Q: The target is the prohead protease from Clostridium.

Target sequence: MNIKTILAKDLGDKRIIDIVGQHIYFLHKDEEEKCDTYIEYEVISNKDSDFAGNKVIANTSTIQVDIFSKKSYIVLEETIKEVLKEKDYYYFDGADLYEKNTGLFHCAMRFKKQIFIKKG

Starting minibinder: NDYEDYREYYRRRYEEENPGLTYEERREEERLINKTEKLYNKARLNPDDPEAVKKVRKELKEIIKKYGGGPYPEAIEMAKDFYKDGIFLDNQ

Folding the sequences together gives this model.
């Protein structure tokens, strides 16, 4: 299964949607939609990571999840980290930023996700 | 900053995997992915409404049919993966 699909399913957890509704976007928020808080996500890299001999047995993806908000994002940030941790994502980096052009607070979060490949 | 550089990197990789697509076609695929994701979430958030779930599955199938011959490989892969998801198999 494609990592983009896996990440889209995992970010669509009810706990996240209860906070942001349907404002979860691959790469770019739809410019015509108005909201106080939204999520953008992207796949940064997708690499084969584990081998048994010369055979690939796992793939590791690095993904980024970005919160943009007019308000505090602390609860949403904690919720995303909790949900993705339950789904075997490993948070390893992040930043609290401010988008001067739009006046939005910005939380960037980076995770690794390992997917084991069944022989087939 | 480094966090925005990766968005451009992903876009360049997408272009390398799909040569000949225009900027407009790539943006249209992003919108189709977002539409497909919203449809899927509509179904999973209404598990007690089996007619709504069946309707979403039909809409996913229609997206696959309508756009399957076009330049939207990632959107179609996602729609097919959602169409096969277990939430549609146990909602009889």
């Amino acid at each position: 299964m494609n990592i983009k699909t896996i990440l889209a399913k995992d970010l669509g957890d009810k706990r996240i949607i209860d906070i942001v509704g349907q404002h979860i976007y691959f790469l770019h928020k739809d410019e015509e939609e108005k909201c106080d808080t939204y999520i953008e996500y992207e796949v940064i890299s997708n690499k084969d990571s584990d081998f048994a001999g010369n055979k690939v047995i796992a793939n590791t993806s690095t993904i980024q999840v970005d919160i943009f908000s007019k308000k505090s994002y602390i609860v949403l940030e904690e919720t995303i980290k909790e949900v993705l941790k339950e789904k075997d994502y490993y948070y390893f980096d992040g930043a609290d930023l401010y988008e001067k052009n739009t006046g939005l607070f910005h939380c960037a979060m980076r995770f690794k996700k390992q997917i084991f490949i069944k022989k087939g | 900053n480094d966090y925005e550089d990766y968005r451009e990197y992903y876009r360049r990789r997408y272009e390398e995997e799909n040569p000949g697509l225009t900027y407009e076609e790539r943006r249209e695929e992003e919108r189709l992915i977002n539409k497909t994701e919203k449809l899927y979430n509509k179904a999973r958030l209404n598990p007690d409404d089996p007619e709504a779930v069946k309707k979403v599955r039909k809409e996913l199938k229609e997206i696959i049919k309508k756009y399957g011959g076009g330049p939207y490989p990632e959107a179609i892969e996602m729609a097919k993966d959602f169409y096969k998801d277990g939430i549609f198999l146990d909602n009889q």

All structures and binding outcomes here are computed predictions, not laboratory measurements.

What does N41I/R44K do to the binder?

A: It is predicted to bind better, and becomes the baseline. In helix 2, Asn41 rests against the target's Ile17, whereas Ile41 also reaches Gln22 and Ile24. Lys44 keeps the arginine's hydrogen bond to the target's Gly12 backbone but drops the one to Lys9. A branched hydrophobic side chain plausibly suits the two target isoleucines, though neither mutation is tested alone.

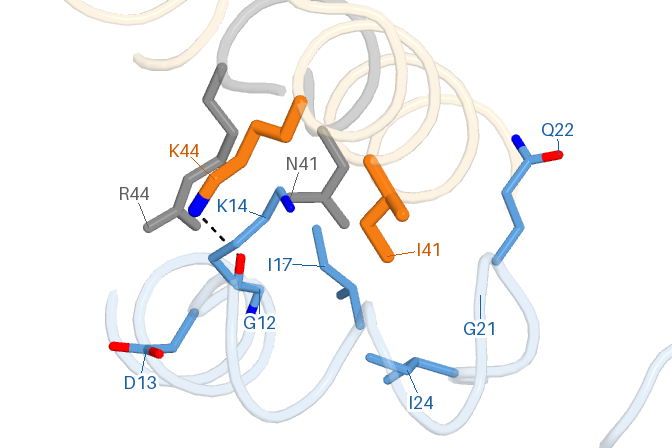
N41I/R44K, with old side chains gray, new ones orange, and target residues including Gly12, Ile17, Gln22 and Ile24 blue. These views use one predicted model apiece and draw its polar contacts as dashes; a bond that most other predictions lack is treated as absent in the text.

Q: How does N1F/R7G/L45I/E74L compare with that baseline?

A: It is predicted to bind worse. The binder gives up the salt bridges from Arg7 to the target's Glu40 and Glu42, and from Glu74 to the target's Lys4. Ile45 loses target Ile17, and glycine may also loosen helix 1. A new contact between Phe1 and target Arg110 apparently cannot compensate.

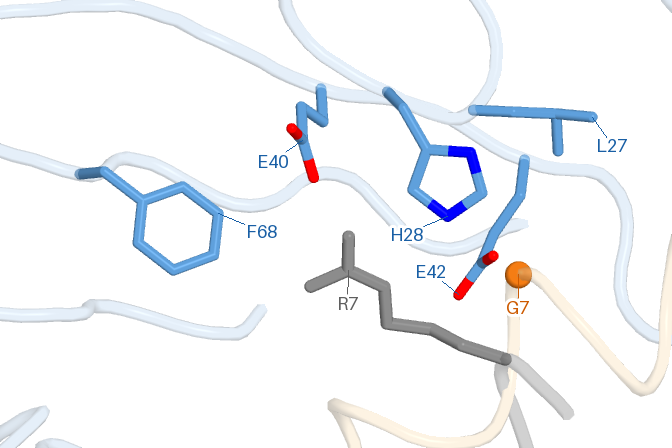
R7G beside target Leu27, His28, Glu40 and Glu42.

Q: And L45I/E77V?

A: This pair is computed to be strongly unfavorable. Glu77 lies against the target's Met1 and Asn2 and hydrogen bonds to the latter, which valine's side chain cannot do. Ile45 keeps target Ile17 but loses Gly21. Either loss could contribute.

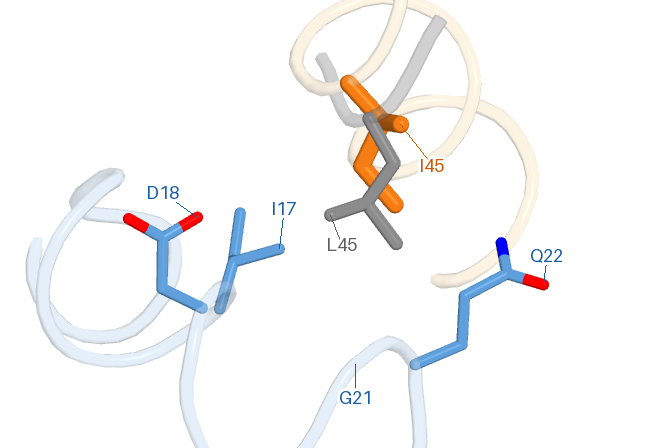
L45I near target Ile17, Gly21 and Gln22.

Q: What about N1G/R26Y?

A: Predicted binding is essentially unchanged. Asn1 only grazes the target's Leu97, and Gly1, Arg26 and Tyr26 make no lasting contact, so little seems to be at stake.

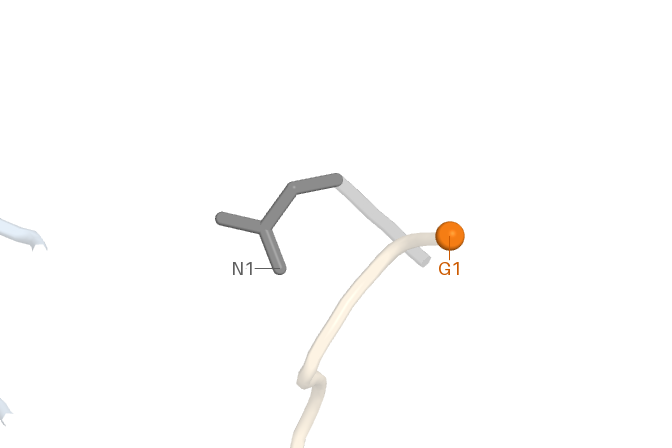
N1G, with the old binder overlaid on the new pose and no target residue close enough to draw.

Q: What happens with R7Q/N34L/L45F/M78R?

A: It is predicted to diminish binding sharply. The binder cannot be placed reliably, so only the old contacts offer clues. Besides altering Arg7 and Leu45, the design removes Asn34, which hydrogen bonds to the target's Phe26 backbone, and puts a charge where Met78 nestles against target Lys4, Thr5 and Ala8.

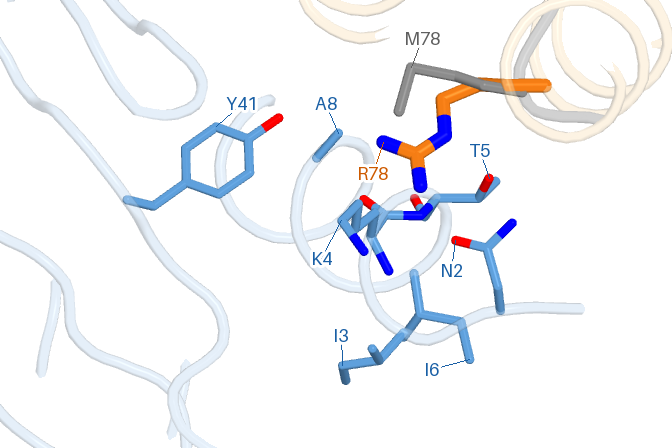
M78R overlaid on the baseline pose, near target Lys4, Thr5 and Ala8.

Q: How does R7A/D81S fare?

A: It is predicted to bind about as well as the baseline. Ala7 trades the arginine's salt bridges for contact with the target's Leu27 and His28, and Ser81 loses the aspartate's bridge to target Lys9. These charge pairs therefore look dispensable.

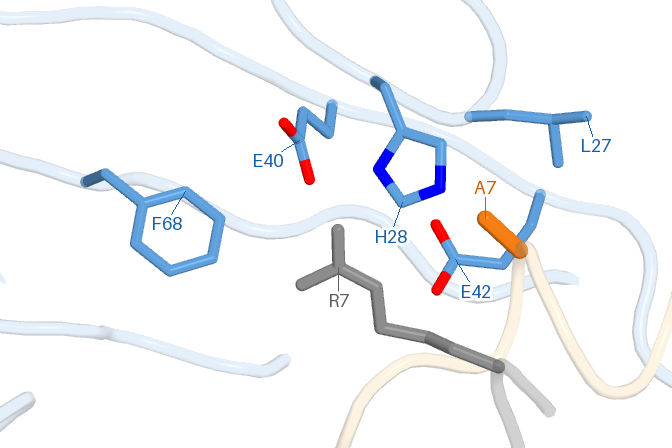
R7A with target Leu27, His28, Glu40 and Glu42.

Q: What comes of Y3H/Y6D/R13N/K44N?

A: The design is computed to be unfavorable, and its pose shifts. Tyr3 normally lies across target strand residues including Ala95, Ala108 and Arg110, hydrogen bonding to Asp93 and the Gly94 backbone, while Tyr6 meets target Ile44 and Gln64. Neither replacement holds a contact, which probably matters. Asn13 also loses a hydrogen bond to the target's Ile44 backbone, whereas Asn44 preserves the one to Gly12.

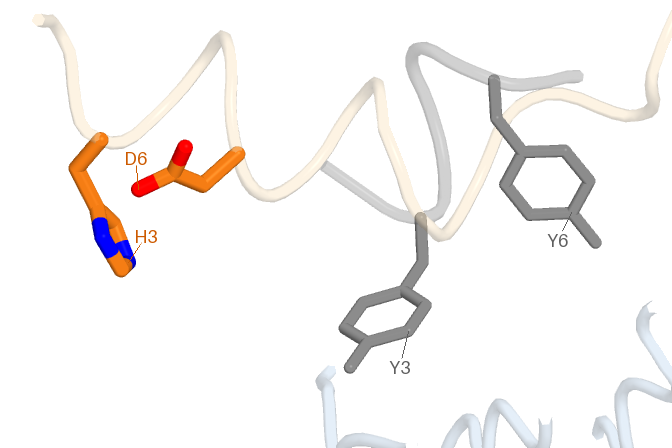
Y3H/Y6D, with the old binder overlaid on the new pose and no target residue within drawing range.

Q: And D2S/R7K/F82L/D85K?

A: It is predicted to bind far worse. Lys7 retains the salt bridges, and Asp2 has little contact to lose, so suspicion falls on the other two mutations. Leu82 offers the target's Lys9 a smaller surface than phenylalanine, and Lys85 replaces that lysine's salt bridge partner with a like charge. The binder's Tyr3 also loses its hydrogen bond to target Asp93.

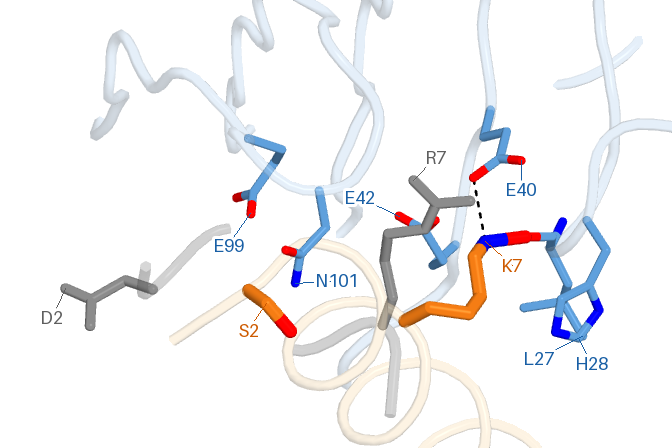
D2S/R7K, with the old binder overlaid on the new pose, near target Glu40, Glu42 and Glu99.

Q: What does R7A/F82K do?

A: A large drop in binding is predicted. Since R7A is tolerated alongside D81S, F82K is the likelier cause. The binder's Phe82 and Tyr40 both lean on the target's Lys9, and both contacts disappear. An aromatic ring can cradle a lysine side chain, whereas another lysine would tend to repel it.

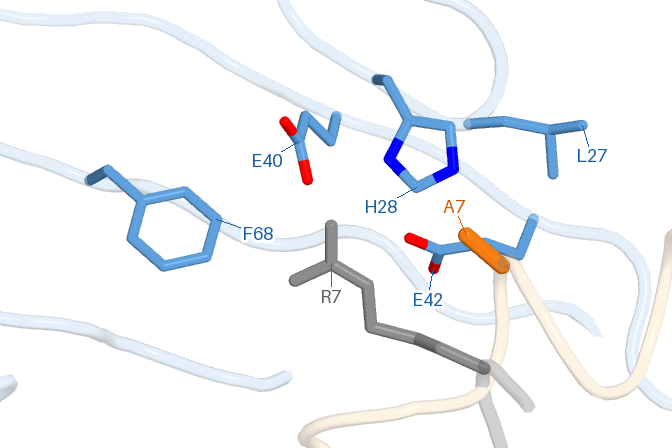
R7A near target His28, Glu40, Glu42 and Phe68.

Q: How about L45M/E77Q?

A: This is predicted to diminish binding. Met45 keeps the leucine's contacts and adds target Gln22, but Gln77 lets go of the target's Met1 and Asn2, and the bridge from Asp81 to target Lys9 disappears. That points toward position 77, without isolating it.

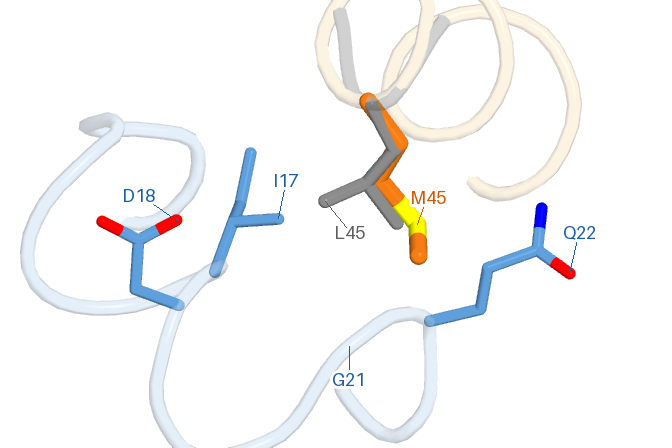
L45M beside target Ile17, Gly21 and Gln22.

Q: What is the outcome for E4N/E30L/L45W/E74H?

A: It is computed to be highly unfavorable. The bulky Trp45 leaves the target's Ile17 and Gly21 for Gly12, Asp13 and Lys14. His74 loses the salt bridge to target Lys4, and Leu30 the hydrogen bond to target His28. Asn4 gains a hydrogen bond to target Glu99, but any benefit is outweighed.

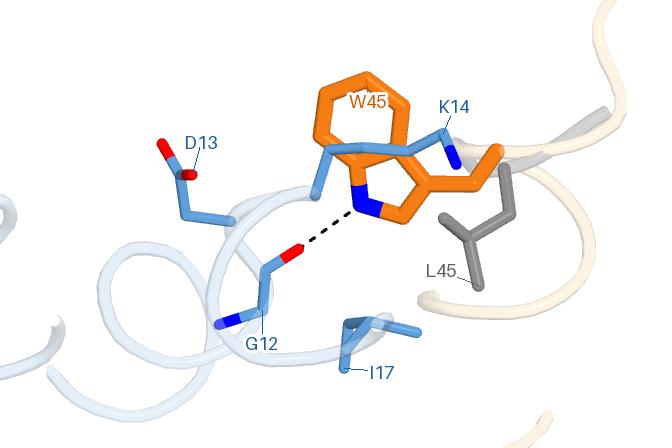
L45W, with the old binder overlaid on the new pose, beside target Gly12, Asp13, Lys14 and Ile17.

Q: And E74L/D81H?

A: The pair is predicted to bind worse. Both new helix 4 side chains touch the target, with Leu74 even adding target Asn2 and Phe26, but the salt bridges to its Lys4 and Lys9 are gone. Given that serine is tolerated at 81, leaving target Lys4 without this polar partner may be the greater cost.

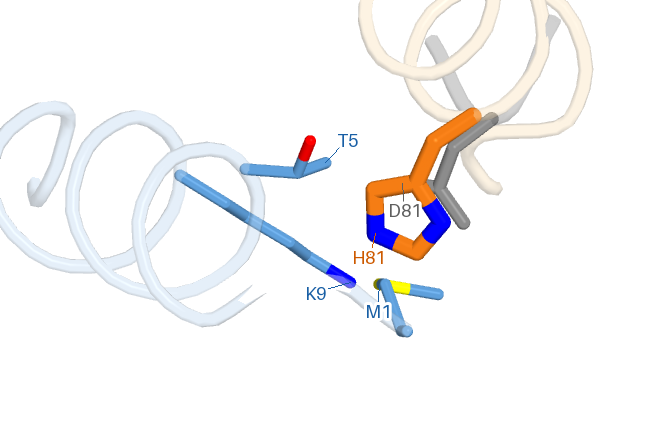
D81H with target Met1, Thr5 and Lys9.

Q: Where does N1H/R27L/E37I/E74Q land?

A: It is computed to be roughly neutral. Gln74 hydrogen bonds to the target's Lys4, suggesting that an uncharged polar partner can serve. Ile37 stays against target Ala8 and Tyr41, although it loses the glutamate's hydrogen bond to Tyr41 and contact with Ile24. Binder positions 1 and 27 have little contact to lose.

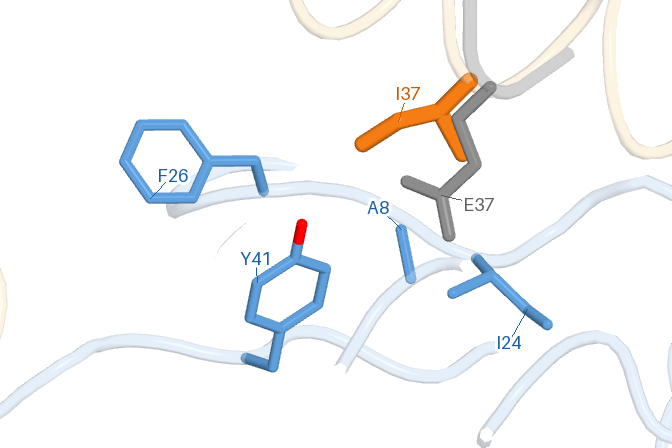
E37I among target Ala8, Ile24, Phe26 and Tyr41.

Q: What about E4K/E30V/E37I/G69K?

A: It is predicted to boost binding, and becomes the baseline. The binder's Glu4 sits near the like charge of target Glu99. Lysine there forms a salt bridge instead, and also touches the target's Leu97 and hydrogen bonds to its Tyr98 backbone. Val30 swaps a hydrogen bond to target His28 for nonpolar contact, Ile37 again meets target Ala8 and Tyr41, and Lys69 has no stable target partner. The charge reversal is an appealing explanation, but no design separates it from the rest.

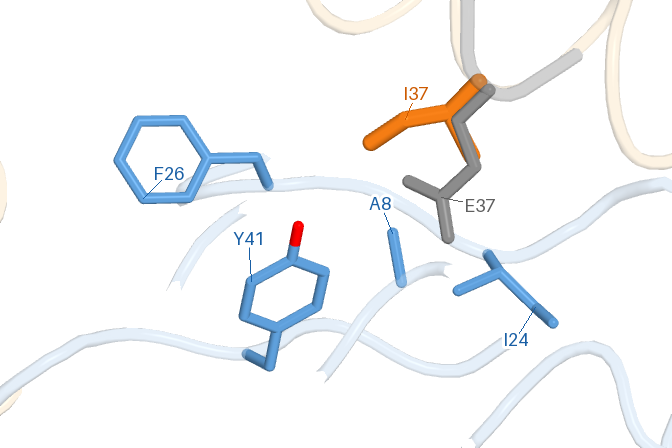
E37I beside target Ala8, Ile24, Phe26 and Tyr41.

Q: From that baseline, what does N1G/Y6R/R26Y/K38A do?

A: Predicted binding holds level. Arg6 exchanges the tyrosine's contact with target Arg110 for salt bridges to Glu40 and Asp66, and Tyr26 reaches target Leu27. Meanwhile, Ala38 loses the bridge to target Glu33, and the binder's Lys4 releases target Leu97 and Tyr98. Gains and losses may cancel.

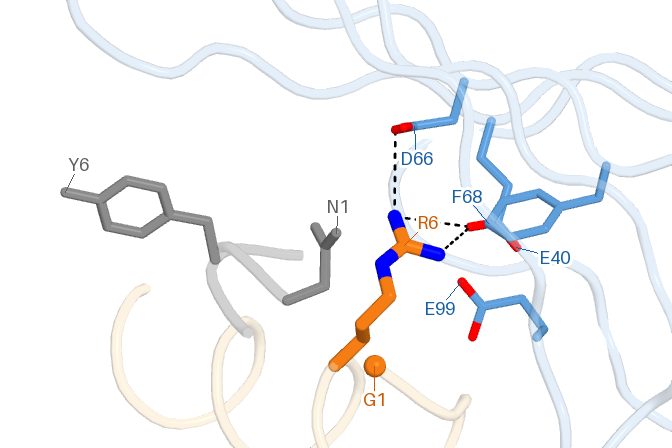
N1G/Y6R, with the old binder overlaid on the new pose, near target Glu40, Asp66 and Glu99.

Q: How does K38L/K44E fare?

A: It is computed to be unfavorable. Leu38 still touches the target's Gln22 but loses the hydrogen bond to it and the salt bridge with Glu33. Glu44 loses the bond to the target's Gly12 backbone, presumably because a carboxylate cannot donate to a carbonyl as arginine, lysine and asparagine can.

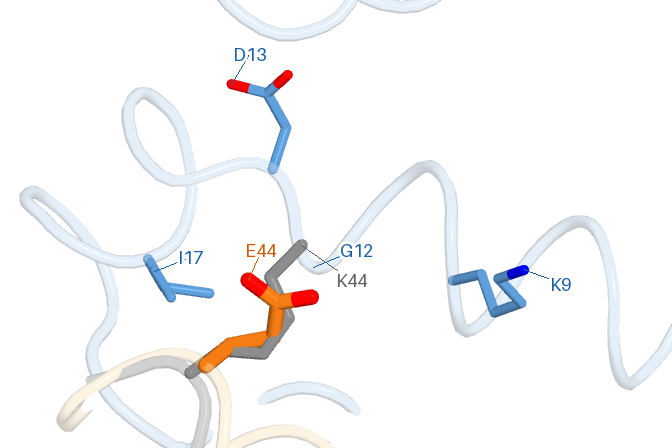
K44E near target Lys9, Gly12, Asp13 and Ile17.

Q: And N1G/R26Y on this baseline?

A: It makes no appreciable difference to predicted binding. Tyr26 gains the target's Leu27, while binder positions 1 and 4 lose target Leu97, and the hydrogen bond to target Tyr98 goes too. These contacts appear to be exchangeable.

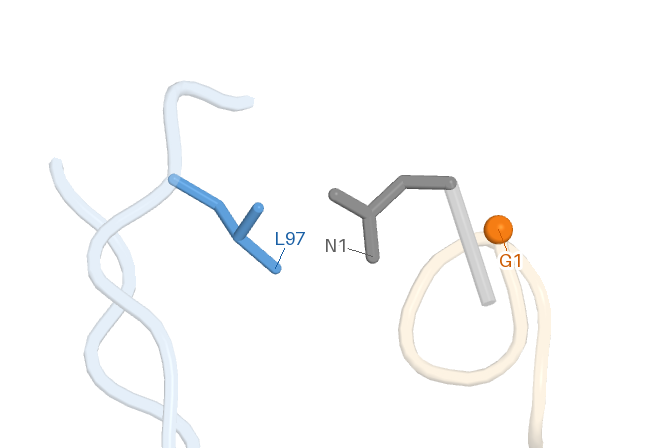
N1G beside target Leu97.

Q: Which design is best overall?

A: The one carrying E4K/E30V/E37I/N41I/R44K/G69K. It is predicted to bind far better than the starting design, and its interface is modelled with confidence.

Final sequence: NDYKDYREYYRRRYEEENPGLTYEERREEVRLINKTIKLYIKAKLNPDDPEAVKKVRKELKEIIKKYGKGPYPEAIEMAKDFYKDGIFLDNQ

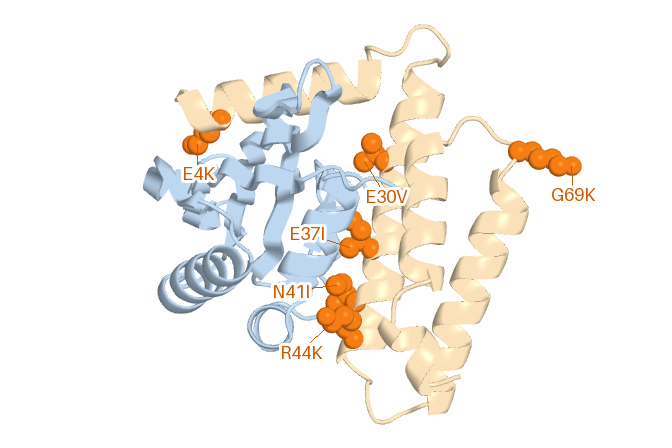
The final complex, with the target pale blue, the binder pale orange, and side chains that differ from the start as orange spheres.

Q: What does this target want from a binder?

A: The mutations come in groups, so preferences at single positions are inferences. In helix 1, the predictions favor Tyr3 spread across the target's strands and a positive residue at 4 facing its Glu99. The salt bridges from Arg7 seem optional.

In helix 2, they favor compact hydrophobic side chains: Val30 by the target's Leu27 and His28, Ile37 by its Ala8 and Tyr41, and Ile41 and Leu45 around its Ile17. Among these sit Asn34 and a hydrogen bond donor at 44, both engaging the target's backbone.

Around helix 4, they favor a polar partner at 74 for the target's Lys4, Glu77 for its Asn2, Met78 against its Lys4 and Thr5, and aromatic Phe82 with acidic Asp85 for its Lys9.

They disfavor positive charge at 82 or 85, leucine at 74, an acid at 44, and removing Tyr3 and Tyr6 together. Every design that replaces Leu45 is also predicted to bind worse, although other mutations always share the blame.